# Reshaping a Minibinder Surface for a BON Domain

The target is a BON domain-containing protein from Thalassoglobus, and the binder is a 94-residue minibinder built from five helices. Every structure and every shift in binding described here was computed, not measured in a laboratory.

Target sequence: MEFTNQVTAQKETAAMIAFGRLFDLERKINAKTSGRIKELQVESTGDSIIISGSTTTYYSKQLATQLTLDEFGELILENEIDVS

Starting design: SSERIEKALDRLEKALDKLAKKLGDKNLAIAYFYANLFNSKNIELLYKEAKEANMSPKELAEDVKQGYEEYSPEQQEEMLEKIEAAIDKLEEML

The predicted pose of the binder on its target:
């Protein structure tokens, strides 16, 4: 079972991200940013995580960035959150 | 408290001004602030995002203030502690 954590991370780098983890991350970002990122979506292209939405501060955008890196730190992050 | 956050933001702006001059790049100074704030290893990503935003140190401090004000009092206390710790680390780089 301990072997699984390393293998899962490597498989996600080489294959595809489990949908449940993407959904759980989206909910975590919403909770931690108190809903300040409108229309937040977390998606995967296999080797990349894409986060998108709109918010009013770079503070909230950077918090979302870090929460994503904490979960998927070995993947390429494409941050499409718009700050206006 | 209101006084504590205002003191922190003043420290932040001044530390960023000095670090930006030392590094020759305000966006790199801001990237280090975010790295310190969130204990991030991904300086290259943070630098890319700082360049996209292209804020002055003053604008960055205003953004942090606005972000802080949008969160609950409980979240604000934690945020303020992290902001102050990140500023301490910036000042150590000077």
């Amino acid at each position: 079972m301990e072997f699984t954590n390393q293998v899962t991370a490597q498989k996600e780098t080489a294959a595809m991200i489990a949908f449940g983890r993407l959904f759980d991350l989206e909910r975590k970002i919403n909770a931690k940013t108190s809903g300040r990122i409108k229309e937040l979506q977390v998606e995967s292209t296999g080797d990349s995580i894409i986060i998108s939405g709109s918010t009013t501060t770079y503070y909230s955008k950077q918090l979302a960035t870090q929460l994503t890196l904490d979960e998927f730190g070995e993947l390429i992050l494409e941050n499409e959150i718009d700050v206006s | 408290s209101s006084e504590r956050i205002e003191k922190a933001l003043d420290r932040l702006e001044k530390a960023l001004d000095k670090l930006a001059k030392k590094l020759g790049d305000k966006n790199l100074a801001i990237a280090y602030f975010y790295a310190n704030l969130f204990n991030s290893k991904n300086i290259e990503l943070l630098y890319k995002e700082a360049k996209e935003a292209n804020m002055s140190p003053k604008e960055l401090a205003e953004d942090v203030k606005q972000g802080y004000e949008e969160y609950s009092p409980e979240q604000q206390e934690e945020m303020l502690e992290k902001i102050e710790a990140a500023i301490d680390k910036l000042e150590e780089m000077l």

The starting design was modelled against a target surface made of two helical stretches and the loops beside them. Helix 2 of the binder placed Tyr34, Leu37 and Phe38 against the target's Tyr59, Gln62, Leu63 and Gln66. Leu45 of helix 3 met the target's Leu69 and Leu77, while Ala53 and Met55 lay against its Tyr58. Helix 4 contributed Asp63 and Glu70, which reached the target's loop residues and the start of its tyrosine pair, Tyr58 and Tyr59. Met79 of helix 5 also rested on Tyr59.

In each round, one or two mutations were made in the parent sequence, the best design so far. A variant became the new parent only if it ranked higher.

## Round 1: Glu70→Arg

The mutation Glu70→Arg, in helix 4, was predicted to weaken binding severely, so the parent sequence was unchanged. Glu70 had lain against the target's Arg36, hydrogen-bonded to it through the binder's backbone, and formed another hydrogen bond to the target's Thr56. With arginine, the model could not settle on a reliable placement, so no new contacts can be described. A likely reason is charge: the mutation set a positive side chain near the target's own positive Arg36.

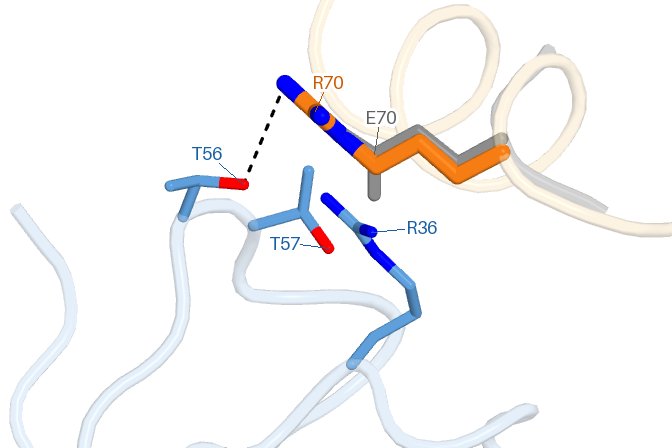
Close-up of Glu70→Arg, with the old side chain gray, the new one orange, and the target's Arg36, Thr56 and Thr57 blue. Here and below, any dashes link polar atoms that lie close in one sampled model; the description keeps to bonds found in a majority of the models.

## Round 2: Ala53→Val and Gln75→Trp

Together, Ala53→Val in helix 3 and Gln75→Trp in helix 5 ranked far lower than the parent sequence, which was kept. Ala53 had touched the target's Tyr58, and Gln75 had hydrogen-bonded to its Ser34. The variant gave no trustworthy interface to compare. Tryptophan is much bulkier than glutamine and may have fitted poorly near Ser34, but the two mutations were made together and the blame cannot be divided.

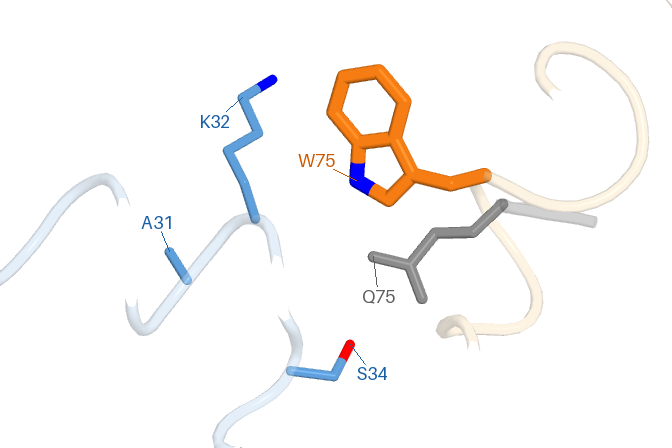
Close-up of Gln75→Trp, with the variant laid onto the earlier design's pose, near the target's Ala31, Lys32 and Ser34.

## Round 3: Ser40→Glu

With Ser40→Glu, in a loop after helix 2, the modelled interface improved, and the variant became the new parent sequence. Ser40 had made a hydrogen bond to the target's Gln66. Glu40 gave that up but lay against both Gln66 and Leu69, even though it came close to the target's Asp70, which carries the same negative charge. The longer side chain probably gained more from its wider contact than it lost to that repulsion.

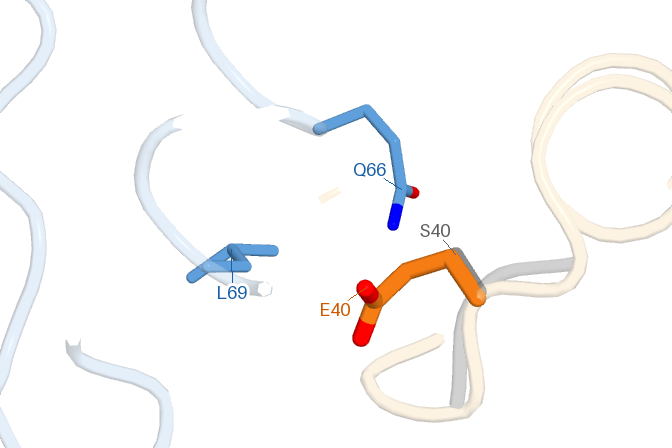
Close-up of Ser40→Glu beside the target's Gln66 and Leu69.

## Round 4: Glu40→Asn and Glu70→Asp

The pair Glu40→Asn and Glu70→Asp was predicted to bind worse, and the parent sequence stayed in place. Asn40 regained a hydrogen bond to the target's Gln66 and escaped the like charge of Asp70, but lost contact with Leu69. Asp70 of the binder still touched the target's Arg36, yet both of the hydrogen bonds made by Glu70 were gone. Elsewhere, binder Leu45 lost its contacts with the target's Leu69 and Leu77, and Glu49 no longer pressed against Gln62. Aspartate keeps the charge of glutamate but is shorter, which may have cost some reach; the share due to each mutation is unknown.

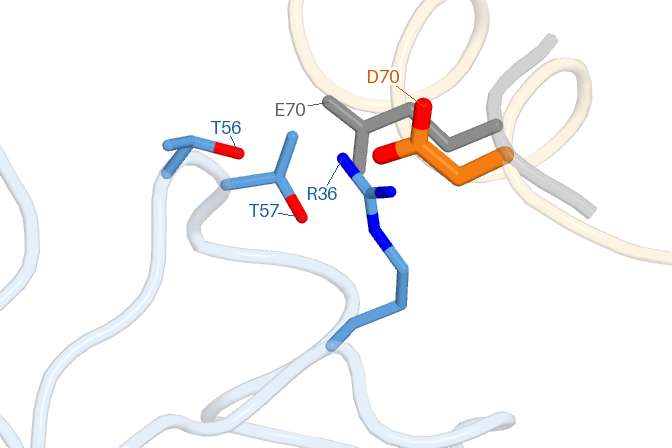
Close-up of Glu70→Asp near the target's Arg36, Thr56 and Thr57.

## Round 5: Leu45→Thr and Gly67→Leu

Leu45→Thr in helix 3, combined with Gly67→Leu in helix 4, was predicted to destabilize the complex greatly. The parent sequence was retained. Leu45 had sat against the target's Leu69 and Leu77, while Gly67 had only light contact with Thr57 and Tyr59. The model offered no dependable pose for the variant. Threonine is smaller and more polar than leucine, so it was probably a poorer partner for two leucines, though Gly67→Leu may have done as much harm.

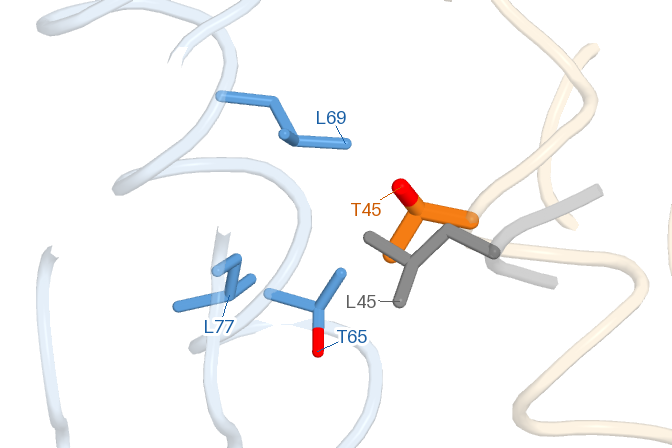
Close-up of Leu45→Thr near the target's Thr65, Leu69 and Leu77.

## Round 6: Asp63→Gln

Asp63→Gln, a single mutation in helix 4, ranked far lower, leaving the parent sequence as it was. The side chain of Asp63 had hydrogen-bonded to the target's backbone at Tyr58 and Tyr59 and had also touched Thr57 and Tyr58. No reliable arrangement was predicted once glutamine took its place. Glutamine is longer and uncharged, and it likely could not replace the compact, negative aspartate at this spot.

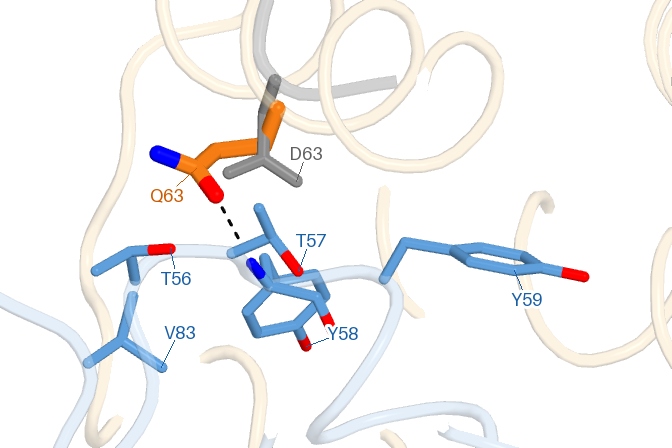
Close-up of Asp63→Gln near the target's Thr56, Thr57, Tyr58, Tyr59 and Val83.

## Round 7: Gly67→Glu

Gly67→Glu was predicted to strengthen binding, and it was carried forward in a new parent sequence. Where glycine had brushed the target's Thr57 and Tyr59, Glu67 lay against both and against Arg36, adding a salt bridge to Arg36 and a hydrogen bond to Thr57. Binder Gln66 also gained a hydrogen bond to Thr56. In exchange, Glu70 lost its hydrogen bonds to Arg36 and Thr56, and Leu45 lost contact with Leu77. The gain plausibly came from placing a polar side chain where glycine had none.

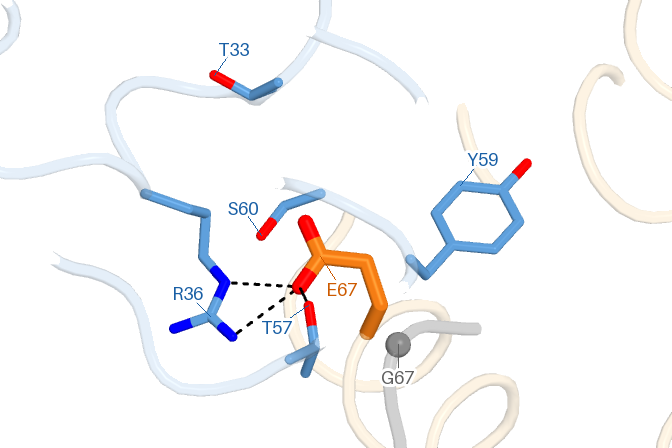
Close-up of Gly67→Glu among the target's Thr33, Arg36, Thr57, Tyr59 and Ser60.

## Round 8: Met79→His

Met79→His, in helix 5, left the predicted binding about level, so the parent sequence was not replaced. Met79 had rested on the target's Tyr59; His79 did the same and added a hydrogen bond to it. Glu67 newly touched Ser60, and Ile83 newly touched Tyr59. However, Glu40 lost its contacts with the target's Gln66, along with its closeness to Asp70. These gains and losses may roughly have cancelled.

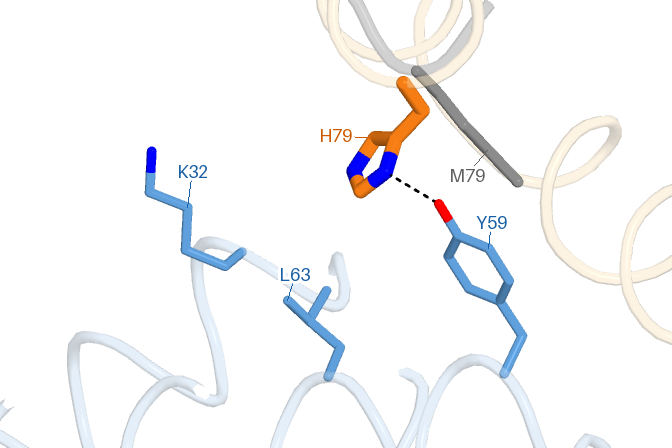
Close-up of Met79→His near the target's Lys32, Tyr59 and Leu63.

## Round 9: Ala53→Gln and Glu67→Thr

The double variant Ala53→Gln and Glu67→Thr ranked higher and became the parent sequence. Gln53 kept the contact with the target's Tyr58 and added a hydrogen bond to Gln62. Thr67 gave up the salt bridge and contact with Arg36 but still touched Thr57 and Tyr59 and kept its hydrogen bond to Thr57. Nearby, Glu70 recovered its hydrogen bond to Thr56, and Tyr71 touched Arg36 and hydrogen-bonded to Ser60. Against this, Leu45, Glu49 and Val64 lost contacts with Leu69, Thr65 and Tyr59 respectively. The longer, polar Gln53 may have helped by reaching Gln62, but the pair does not show which mutation mattered more.

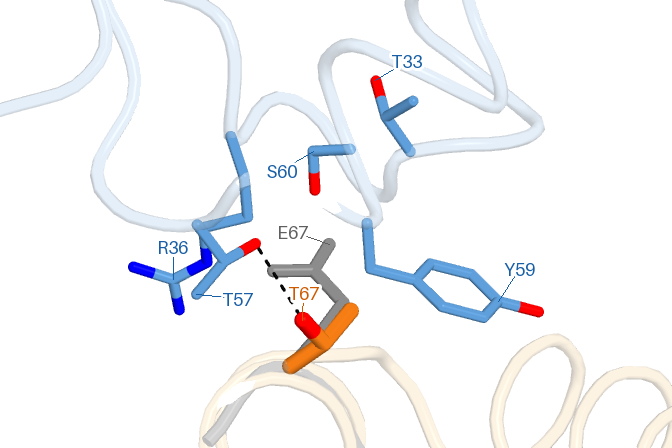
Close-up of Glu67→Thr among the target's Thr33, Arg36, Thr57, Tyr59 and Ser60.

## Round 10: Ser72→Gln

For Ser72→Gln, in the loop before helix 5, the predicted binding was essentially unchanged, and the parent sequence stood. Ser72 had hydrogen-bonded to the target's Ser34 through both its backbone and its side chain. Gln72 kept only the backbone bond, while the binder's Gln75 gained a hydrogen bond to the same serine. The surviving backbone bond, which does not depend on the side chain, may explain why so little changed.

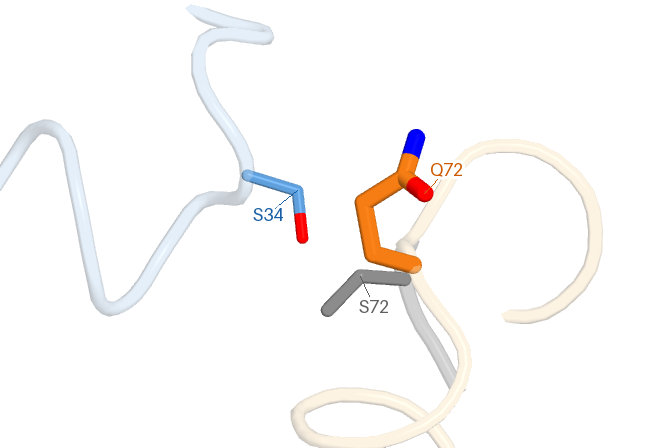
Close-up of Ser72→Gln beside the target's Ser34.

## Round 11: Glu40→Leu and Gln53→Lys

Glu40→Leu and Gln53→Lys, made together, were predicted to weaken binding drastically, and the parent sequence was kept. Leu40 still touched the target's Gln66 and no longer faced Asp70 with a like charge. Lys53 stayed against Tyr58 but exchanged its hydrogen bond to Gln62 for one to the backbone of Val83. Tyr34 gained contacts with Tyr58 and Tyr59, and Phe38 with Tyr59, while Gln75 lost its contact with Lys32. These modest exchanges do not account for so large a drop.

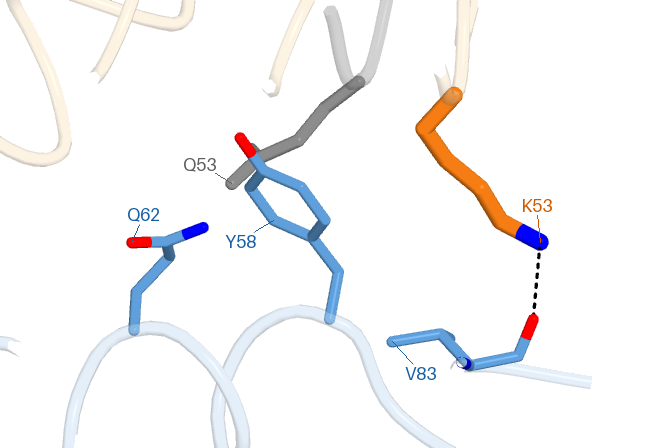
Close-up of Gln53→Lys near the target's Tyr58, Gln62 and Val83.

## Round 12: Ser72→Asp

Ser72→Asp ranked about equal to the parent sequence and did not replace it. Asp72 retained the backbone hydrogen bond to the target's Ser34 and touched that residue, but lost the bond made by the serine side chain. As with glutamine here, the constant backbone bond probably limited the effect.

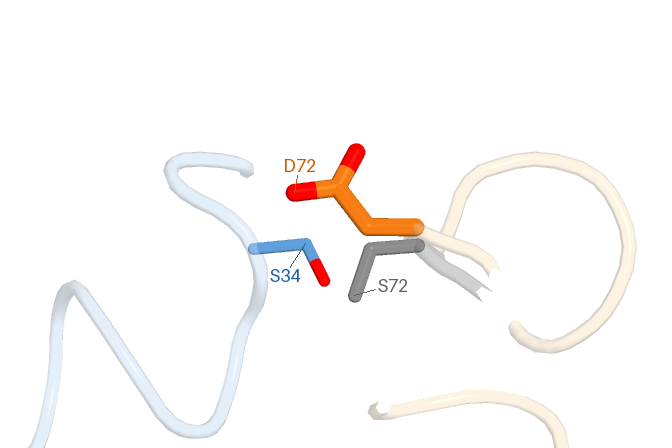
Close-up of Ser72→Asp beside the target's Ser34.

## Round 13: Asp63→Leu

Asp63→Leu was predicted to bind far worse, so the parent sequence remained. The binder moved to a different pose, in which Leu63 lay against the target's Lys11, Thr13 and Met16 instead of Thr57 and Tyr58. Leucine's nonpolar side chain cannot make the hydrogen bonds that Asp63 made to the backbone of Tyr58 and Tyr59, and this loss likely helped undo the original placement.

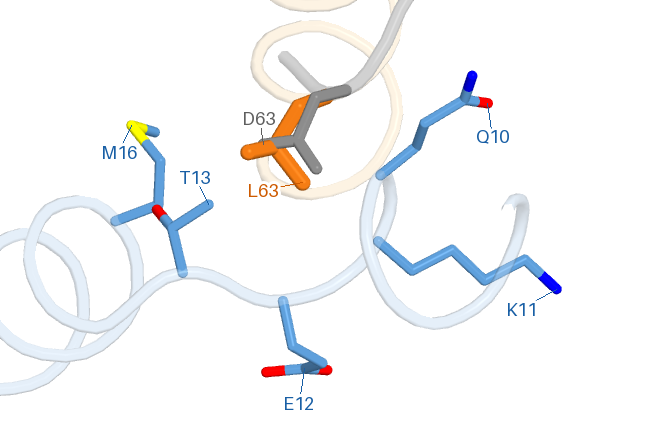
Close-up of Asp63→Leu, with the old binder laid onto the new pose, near the target's Gln10, Lys11, Glu12, Thr13 and Met16.

## Round 14: Asp63→Ser and Gln75→Val

With Asp63→Ser and Gln75→Val, the modelled interface deteriorated sharply, and neither mutation was carried forward. The pose shifted again. Ser63 hydrogen-bonded to the target's backbone at Lys11 and Thr13, and Val75 touched Phe23 and Arg27 where Gln75 had touched Lys32. Serine is polar but smaller than aspartate and uncharged, so it may have been a weak substitute, though the valine could also have contributed.

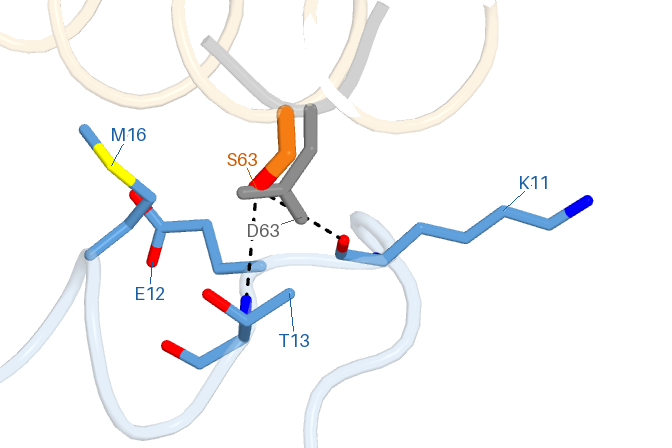
Close-up of Asp63→Ser, with the old binder laid onto the new pose, near the target's Lys11, Glu12, Thr13 and Met16.

## Round 15: Glu49→Pro and Asp63→Arg

Glu49→Pro in helix 3 and Asp63→Arg in helix 4 together ranked far lower, and the parent sequence was unchanged. Once more the binder adopted another pose. Pro49 held no lasting contact with the target, whereas Glu49 had hydrogen-bonded to Gln62. Arg63 touched Thr13 and Met16 and hydrogen-bonded to Thr13. Arginine reverses the charge of aspartate and is much larger, a probable problem, but the effect of proline cannot be separated from it.

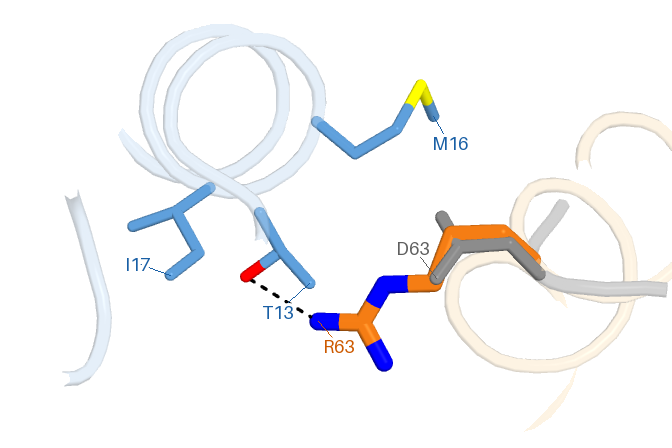
Close-up of Asp63→Arg, with the old binder laid onto the new pose, near the target's Thr13, Met16 and Ile17.

## Round 16: Ile83→Phe

Ile83→Phe, in helix 5, was predicted to destabilize the complex, and the parent sequence was kept. Ile83 had made only slight contact with the target's Tyr59, while Phe83 lay firmly against it. More aromatic contact would ordinarily seem favorable, so the contacts do not explain this result.

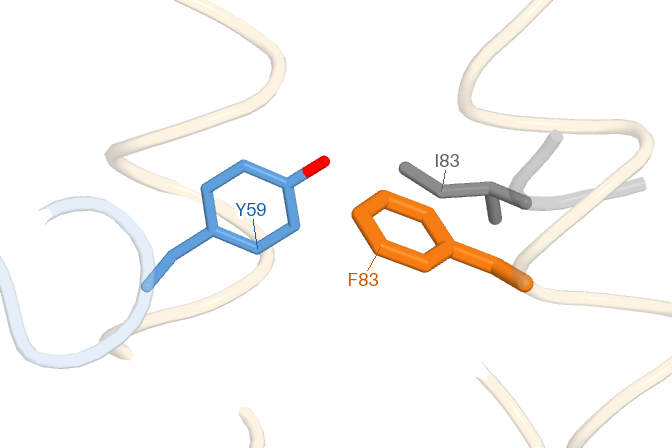
Close-up of Ile83→Phe beside the target's Tyr59.

## The Final Design

The best design was the parent sequence set in round 9. It differs from the start by Ser40→Glu, Ala53→Gln and Gly67→Thr, and it is predicted to bind far better than the starting design, with a confidently modelled interface.

Final design: SSERIEKALDRLEKALDKLAKKLGDKNLAIAYFYANLFNEKNIELLYKEAKEQNMSPKELAEDVKQTYEEYSPEQQEEMLEKIEAAIDKLEEML

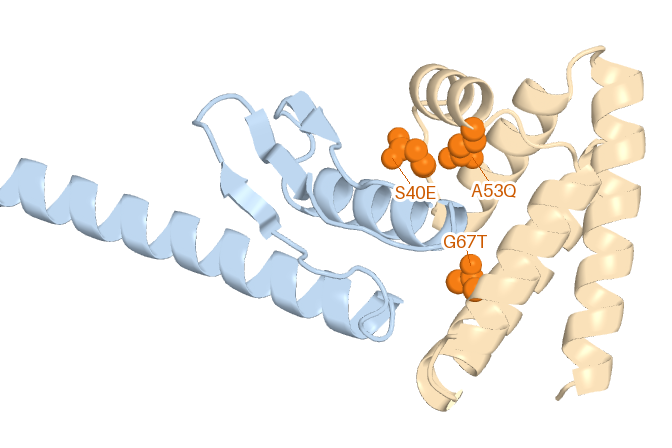
The whole final complex, with the target pale blue, the binder pale orange, and the side chains that differ from the start shown as orange spheres.

## What This Target Wants from a Binder

The predictions favor, above all, aspartate at binder position 63, where it can hydrogen-bond to the target's backbone at Tyr58 and Tyr59. Glutamine and leucine each ranked far lower alone, as did serine and arginine in pairs. Position 70, beside the target's Arg36, favored glutamate: arginine alone did great harm, and the shorter aspartate was part of a weaker pair.

Position 67 favored a polar side chain near Thr57 and Tyr59. Glutamate alone improved on glycine, and threonine belonged to a pair that improved further, while leucine appeared in a failed pair. At position 40, glutamate outdid serine despite the nearby Asp70; asparagine and leucine appeared only in pairs that ranked lower. Glutamine at position 53 suited the surroundings of Tyr58 and Gln62, although its own contribution was never isolated, nor was the harm from valine or lysine there.

Some positions were more forgiving. Position 72 accepted serine, glutamine or aspartate with little change, and position 79 accepted methionine or histidine against Tyr59. Position 83 favored isoleucine over phenylalanine, a warning that added contact need not mean better predicted binding.

Leu45, Glu49 and Gln75 were changed only within pairs that failed, so keeping them is the cautious choice. Tyr34, Leu37, Phe38 and Met55 were never varied; they form the mostly nonpolar part of the modelled interface, but how much each matters remains open. Overall, the predictions favor keeping that surface, matching polar side chains to the target's loop, and avoiding positive charge near Arg36 and any replacement of Asp63.